User: Let me put the two sequences down first. The target is a UspA domain-containing protein from Actiniaria, the sea anemones.
Target: MATSPKERNVVLIPVDGSKNSIRAFDWYKDHYHQENDKVLIVSAYEIPPMQAAKHASVDFKNQLLEWQILRQKAEDKARSILKVFEQRCLPFKELISYRLLPGGGKAGEVIIGIAKQENVDEIIIGSRGLGKFRRTILGSVSDYVVHHASVPVIVVPPG
The starting binder is a designed miniprotein of 87 residues.
Starting binder: SEAEEEEFRFRIGDVTITIIFIRSPPGRTIRIIIILRRSNGDVIVVSFKVDDDDDDEIERAVRRNRGVFRYFGLRYKKILSLILRVR

The two are predicted to dock like this:
Amino acid sequence: MATSPKERNVVLIPVDGSKNSIRAFDWYKDHYHQENDKVLIVSAYEIPPMQAAKHASVDFKNQLLEWQILRQKAEDKARSILKVFEQRCLPFKELISYRLLPGGGKAGEVIIGIAKQENVDEIIIGSRGLGKFRRTILGSVSDYVVHHASVPVIVVPPG
Amino acid sequence: SEAEEEEFRFRIGDVTITIIFIRSPPGRTIRIIIILRRSNGDVIVVSFKVDDDDDDEIERAVRRNRGVFRYFGLRYKKILSLILRVR
């Protein structure tokens, strides 16, 4: 039976530079992607708390400056991760469209927020490990996403 | 109030299927988590949220993930039947 052939699936794939996020993307690429998918690749970065700045002169001025440096470093790392993933997307640009988004905040909340904001249809996320118990199958970010997402979540653990 | 979890386990061929239902009162929605494990070490987890009393919504969610089930050699209607049987 013919389905709606022009339905485009919007897939969110969070990446953090770990081998787990690369495996999740490669699994999608190799086994799961559908023609005309739109792929949102998100790199979340944590915004450090103000107390993470360790120079405590008087402290509010120097503390704020140091905090801003730490925050910018985190965002720059997220952007460099996205540049690496851009190279992985180039061979598929005729089959899927993709977009690269940095996002500041707690990773699970960033992922859920972007999924809602962009009206994604599903999330594909890597996992850090395979445990004997269901709780240890998922890392803390993937566990948060699995339990809070309003759209389907596919977790890809290491092989 | 606290979430309630129920877990059911099935085996079809070399695939172990774990279905977990999470109910968070006072709402009527449930989260269904499906863990597919093959003897060769492949594992995929699927999670989605549906209204407990809406069988059509449950079927749509299961069918949307049919590619994952097919990757494990399973038809989505088999997964759906397991869900509806134990829910």
Where on the target does it sit, and what holds it there?

Advisor: It lies along the target's strand V153 to V156, between helix residues W27, H31 and Y32 on one side and R134, I137, V146 and H147 on the other. The binder's fourth strand pairs with that target strand: the backbones of binder V45 and S47 hydrogen-bond with the backbones of target V155 and V153. Binder E5 and E7 form salt bridges with target R134, and binder R64 with target D121. Binder I44 and Y71 cover target W27. Every effect I report rests on how a structure prediction model scores the interface, so structures and outcomes alike are computed, not measured, and whether any of these designs really binds is unknown.

User: Round 1 is a pair of mutations, V45D and I35M. V45 rests on the target's V155 and shares the backbone bond with it, while I35 only grazes the target's I137. Do they help or hurt?

Advisor: They hurt, by prediction, and by a wide margin. The model doesn't settle on a position for either new side chain. A likely problem is the aspartate, which puts a charge against greasy V155, but the pair can't be separated here. The starting design stays the running best.

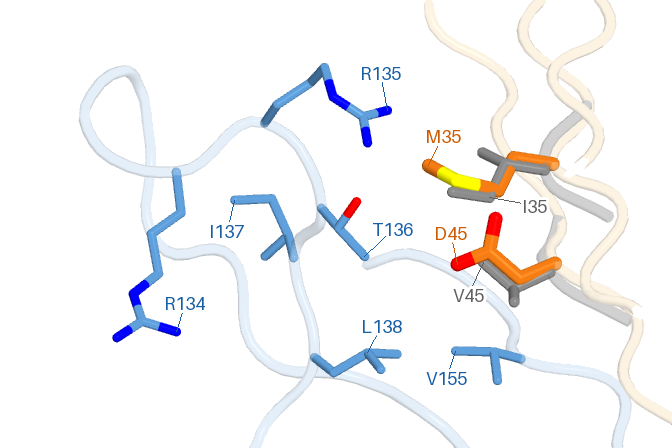
V45D and I35M in close-up, old side chains gray and new ones orange, with target residues R134, R135, T136, I137, L138 and V155 in blue. In every panel, a dashed line is a polar contact in that particular model; the text goes by what most predictions agree on, which may be fewer bonds.

User: Round 2 pairs S24D with I44V. S24 is in a loop with no steady target contact, and I44 sits against the target's W27 and V156. What happens to binding in this variant?

Advisor: It likely goes down, and sharply. V44 still touches W27 but no longer reaches V156, and binder I33 loses its contact with target V146. D24 touches nothing steadily. The smaller valine may fill the site less well, though this round alone can't say which mutation matters. The running best is unchanged.

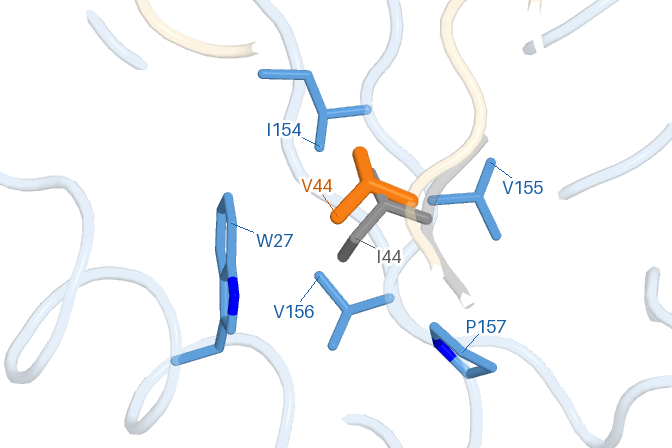
I44V in close-up, with target residues W27, I154, V155, V156 and P157.

User: Round 3 is S47L. S47's side chain hydrogen-bonds to the backbone of the target's V146 and rests against that residue, and its own backbone pairs with V153. Is the S47L variant a stronger or weaker binder than the running best?

Advisor: Weaker, the model predicts, by a large step. It gives no reliable placement for L47. Leucine is bulkier than serine and can't hydrogen-bond through its side chain, so it probably suits this tight, polar spot poorly. The starting design carries on.

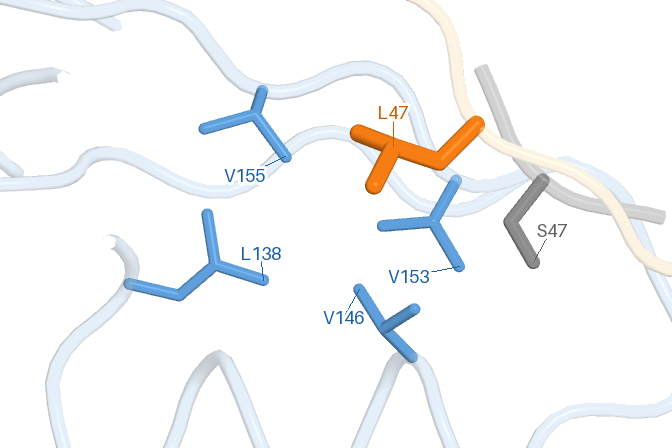
S47L in close-up, with target residues L138, V146, V153 and V155.

User: Round 4 combines V45K and K49F. V45 has the V155 contacts from round 1, and K49 just brushes the target's A149 and S150. Help or hurt?

Advisor: Hurt, according to the prediction, and badly. Neither new side chain gets a dependable position. Lysine, like the aspartate of round 1, would bring a charge to a greasy neighbor, which may be the trouble, but K49F changed too and the blame can't be divided. The running best stands.

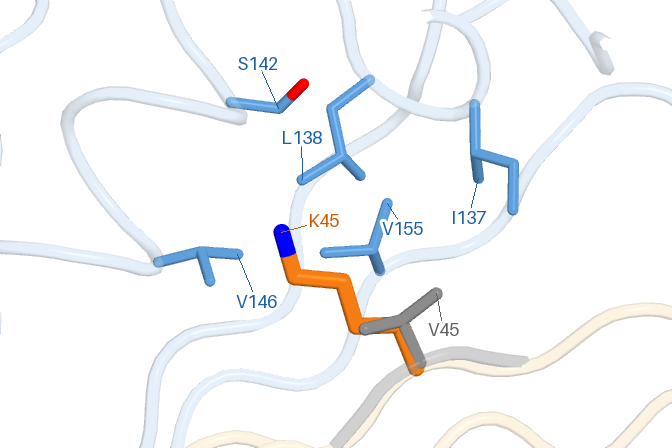
V45K in close-up, the variant laid onto the earlier design's pose, with target residues I137, L138, S142, V146 and V155.

User: Round 5 goes back to S47, with its side-chain and backbone bonds to the target's V146 and V153, and makes it S47K. What happens to binding?

Advisor: It likely goes down, again by a lot. The pose of K47 is too uncertain to read. Lysine is far longer than serine, so size is a plausible reason here as it was for leucine. The starting design is still the one to build on.

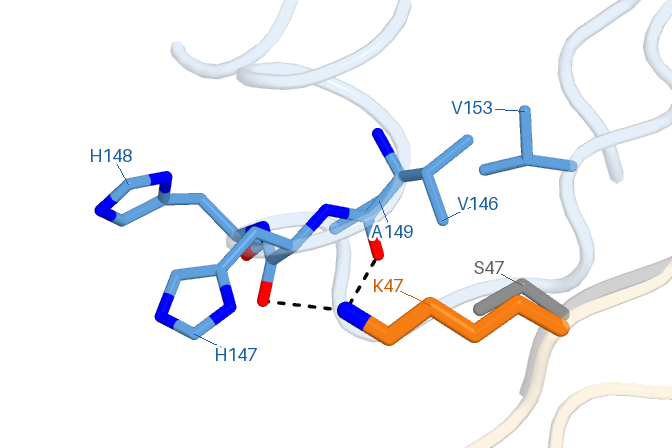
S47K in close-up, with target residues V146, H147, H148, A149 and V153.

User: Round 6 is Y71H, on the first helix. Y71 lies against the target's W27 and H31. Is this variant stronger or weaker than the running best?

Advisor: Weaker, as modelled, by a clear but not drastic amount. H71 makes no steady contact with the target. Elsewhere, the side chain of binder R37 gains a hydrogen bond to the backbone of target L130, which doesn't make up the difference. Histidine is smaller and more polar than tyrosine, so it probably covers W27 less well. The running best holds.

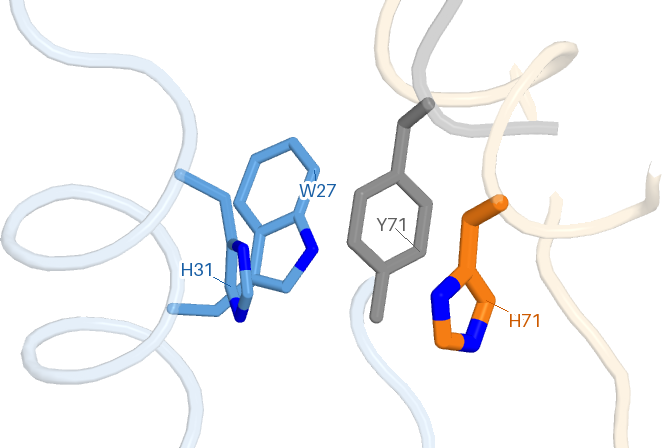
Y71H in close-up, with target residues W27 and H31.

User: Round 7 is a subtle one, I20L. I20 rests on the target's R134. Does I20L help or hurt?

Advisor: It hurts, by prediction, to a clear degree. L20 still rests on R134, while binder I33 loses its contact with target V146. Leucine and isoleucine match in size and greasiness and differ in shape, so the contacts don't really explain the drop. The starting design remains in place.

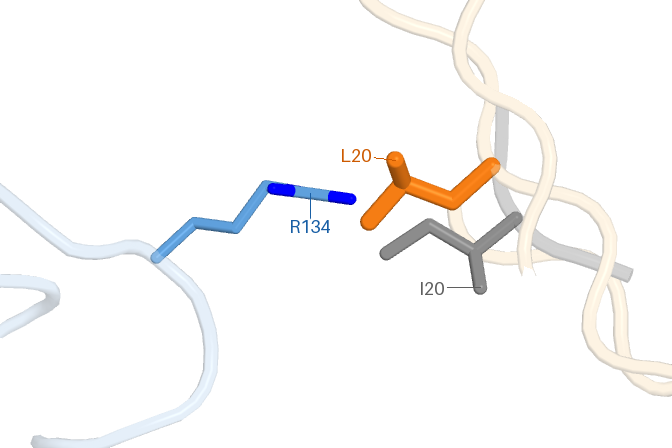
I20L in close-up, with target residue R134.

User: Round 8 is I33K, on the third strand. I33 sits against the target's V146 and H147. What happens to binding in the I33K variant?

Advisor: It likely goes down, steeply. K33 only skims V146, and nearby S47 loses both its side-chain hydrogen bond to V146's backbone and its contact with that residue. A charged lysine is probably a poor replacement for a greasy side chain beside V146. The running best doesn't change.

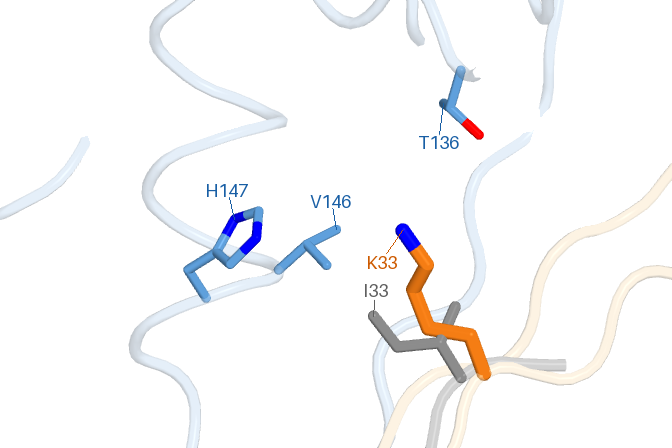
I33K in close-up, with target residues T136, V146 and H147.

User: Round 9 changes two helix positions, R64Y and G67F. R64 forms the salt bridge with the target's D121 and touches P152, and G67 comes close to Y32 without much contact. Is the variant a stronger or weaker binder than the running best?

Advisor: Weaker, the model expects, by a clear margin. Yet the new side chains find plenty to touch: Y64 hydrogen-bonds to target N9 and lies against D121, E122 and P152, while F67 covers Y32 and Q34. Losing arginine's positive charge beside the acidic D121 may outweigh that, though the two mutations can't be told apart. The starting design goes forward.

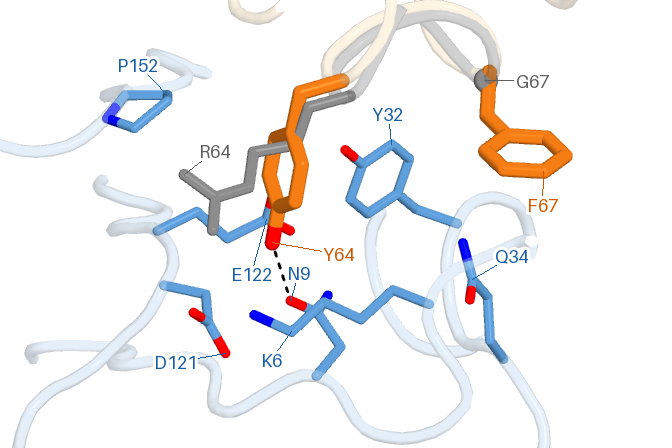
R64Y and G67F in close-up, with target residues K6, N9, Y32, Q34, D121, E122 and P152.

User: Round 10 is R31E. R31's side chain hydrogen-bonds to the backbone of the target's V146, H147 and A149, and lies along V146 and H147. Help or hurt?

Advisor: It's predicted to hurt, and severely. The model can't place E31 with any certainty. Glutamate is shorter than arginine and carries the opposite charge, so it probably can't replace that set of bonds. The running best stays put.

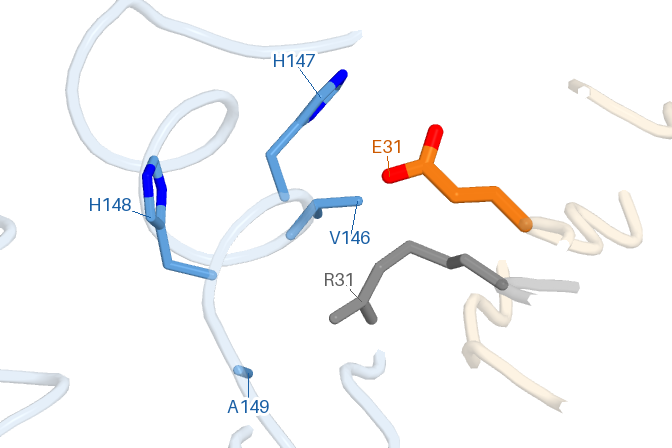
R31E in close-up, with target residues V146, H147, H148 and A149.

User: Round 11 takes K77E and I79V together, on the second helix. Neither K77 nor I79 has a steady target contact. What happens to binding?

Advisor: It likely stays put, about level with the running best. E77 and V79 don't touch the target steadily either, and that distance is probably why so little changes. With no gain to keep, the starting design carries on.

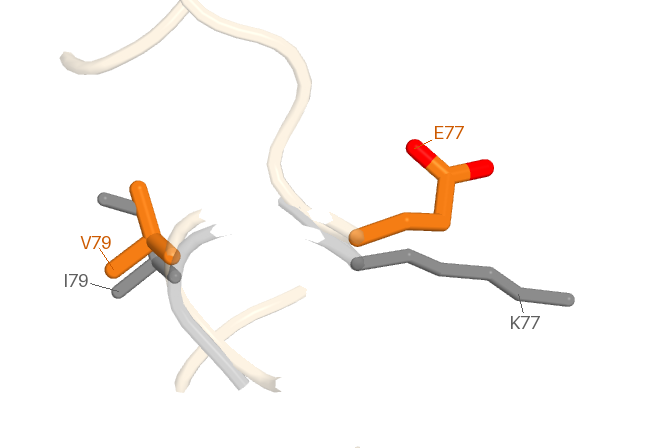
K77E and I79V in close-up, with no target residue near enough to be drawn.

User: Round 12 is S47Q, at the same serine that bonds to V146 and V153. Glutamine is polar and uncharged. Is this variant stronger or weaker than the running best?

Advisor: Weaker, and by a large predicted margin. Q47 has no trustworthy position. Since glutamine can hydrogen-bond and has no charge, extra size looks like the likelier common problem among leucine, lysine and glutamine. The running best is untouched.

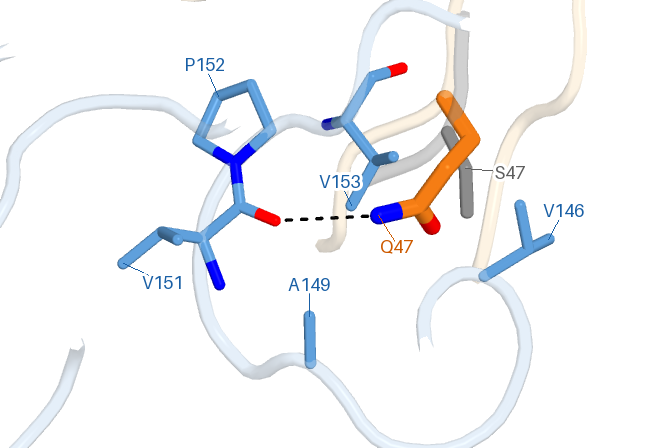
S47Q in close-up, with target residues V146, A149, V151, P152 and V153.

User: Round 13 is I44V without S24D. I44 touches the target's W27 and V156. On its own, does it help or hurt?

Advisor: It hurts, by prediction, and heavily. V44 keeps W27 and loses V156, as in round 2. So I44V is enough by itself to cause a large predicted loss, probably because valine is smaller and covers less of the greasy surface. The starting design continues.

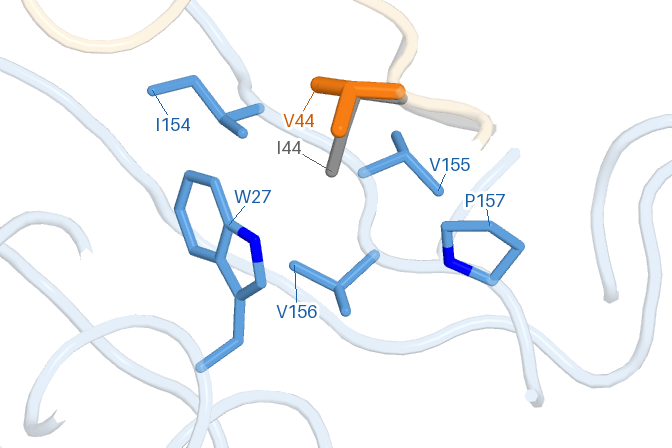
I44V alone in close-up, with target residues W27, I154, V155, V156 and P157.

User: Round 14 is V46E. V46 makes only light contact with the target's V153 and I154. What happens to binding in the V46E variant?

Advisor: It likely goes down, by a wide margin. E46 has no clear modelled position. A negative charge next to V153 and I154 is probably unwelcome, even where the original contact was slight. The running best stays as it was.

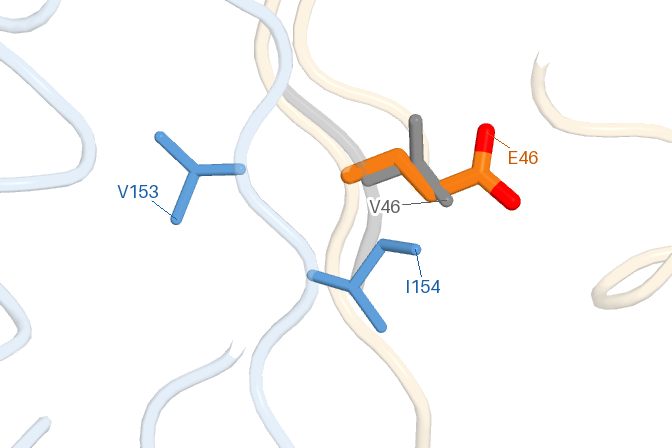
V46E in close-up, with target residues V153 and I154.

User: Round 15 joins I22E and V43A. I22 scarcely meets the target's H147, and V43 rests on L130 and P157. Is the variant a stronger or weaker binder than the running best?

Advisor: Stronger, the model predicts, and by a large step. E22 now hydrogen-bonds to target H147, while A43 keeps L130 and gives up P157. There are costs: binder I33 leaves V146, and S47's side chain loses its hydrogen bond to V146's backbone. A polar, acidic side chain plausibly suits a site with H147 and R134 close by, but neither mutation was tried alone. Both are carried forward in the new running best.

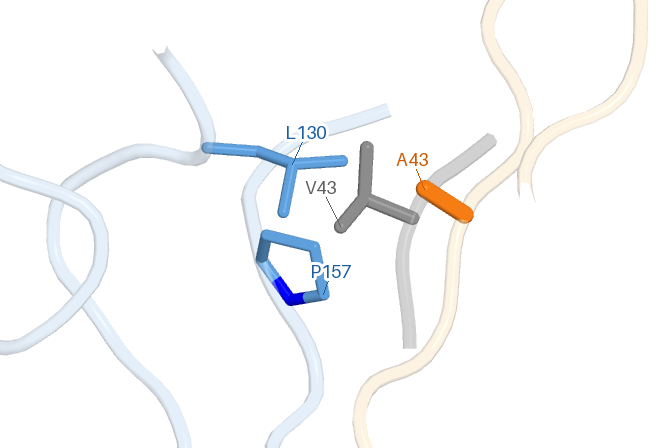
V43A in close-up, with target residues L130 and P157.

User: Round 16 adds N65H to that design. N65 makes only slight contact with the target's E122, P152 and I154. Help or hurt?

Advisor: It helps, by prediction, to a clear degree. H65 hydrogen-bonds to E122 and lies against P152 and I154. Binder I35 also gains contact with target R134, and V68 with W27. In exchange, binder R37 and A43 leave L130, and R64 loses its salt bridge with D121. Histidine's polar, aromatic ring probably serves both the acidic and the greasy neighbors. The running best now carries I22E, V43A and N65H.

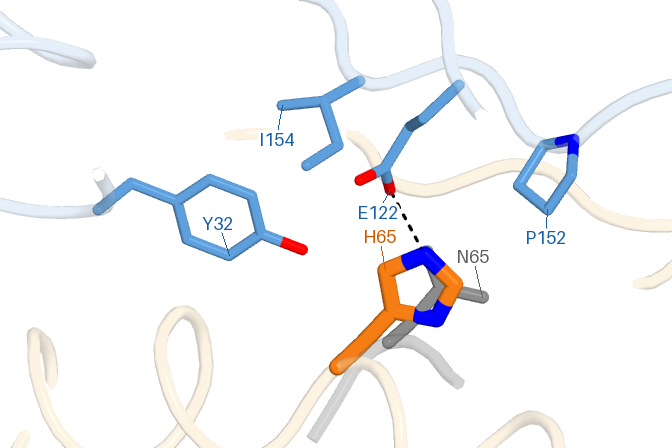
N65H in close-up, with target residues Y32, E122, P152 and I154.

User: Round 17 tests I33P with V68I on that design. I33 now only lightly meets the target's R134 and V146, and V68 rests on W27 and Y32. What happens to binding?

Advisor: It likely goes down, and far. Neither P33 nor I68 has a pose worth interpreting. Proline's backbone can't offer the usual hydrogen bond within a strand, which makes it a likely suspect, but V68I came along and isn't cleared. The round 16 design stays the running best.

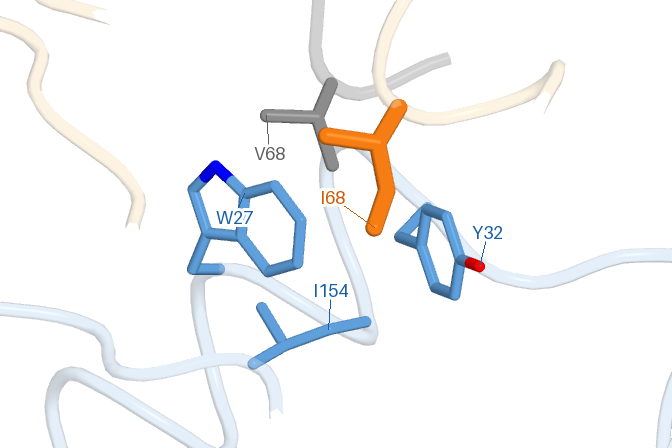
V68I in close-up, with target residues W27, Y32 and I154.

User: Round 18 is S47D. In this design S47 still rests on the target's V146 and pairs through its backbone with V153. Is the variant stronger or weaker than the running best?

Advisor: Weaker, as computed, by a large amount. D47 can't be placed dependably. Aspartate is only modestly larger than serine but adds a negative charge, so size, charge or both may be at fault. The running best doesn't move.

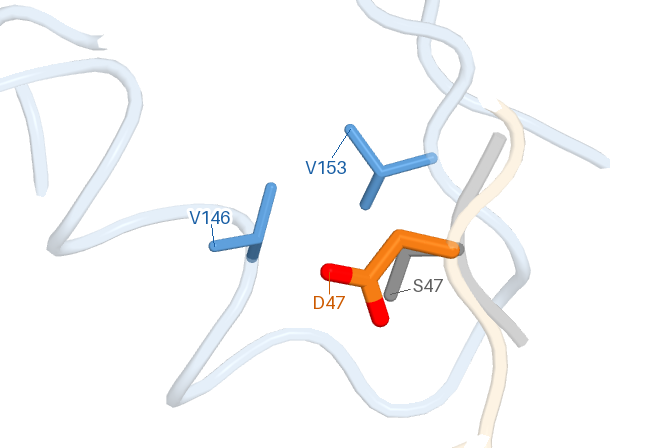
S47D in close-up, with target residues V146 and V153.

User: So which design comes out best overall?

Advisor: The one from round 16, the start plus I22E, V43A and N65H, with a large predicted gain over the starting design. In its final model, E22 also forms a salt bridge with target R134.
Final design: SEAEEEEFRFRIGDVTITIIFERSPPGRTIRIIIILRRSNGDAIVVSFKVDDDDDDEIERAVRRHRGVFRYFGLRYKKILSLILRVR

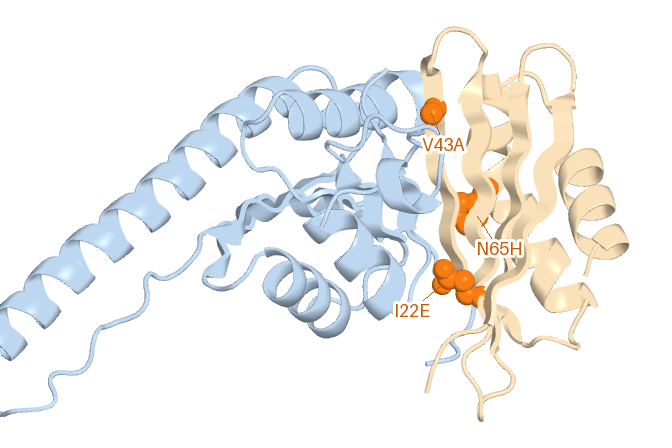
The whole final complex, target pale blue and binder pale orange, with the side chains that differ from the start as orange spheres.

User: What does this target want from a binder, then?

Advisor: The predictions favor a fourth strand that pairs with the target's V153 and V155 and fits closely. Keep serine at 47: leucine, lysine, glutamine and aspartate, all larger, are each predicted to cost a lot. Keep isoleucine at 44 to cover W27 and V156, since even valine falls short. Stay greasy at 45 and 46; glutamate at 46 hurts alone, while the charges tried at 45 always came with a second mutation.

On the third strand, position 31 favors a long, positive arginine that reaches the backbone around V146 and H147. Position 33 favors isoleucine over lysine, and proline there is doubtful, having been tried only alongside V68I. At 20, isoleucine beats leucine for reasons the contacts don't show.

Near R134 and H147, acidic side chains look useful: E5 and E22 both pair with R134 in the final model. The credit for E22 is shared with V43A, though. On the first helix, tyrosine at 71 suits W27 and H31 better than histidine does, while histidine at 65 suits E122, P152 and I154 better than asparagine. Keeping R64 and G67 is the safer choice, as replacing both together is predicted to hurt. Changes far from the target, like those at 77 and 79, promise little. Above all, avoid bulk at 47 and charge against the greasy strand.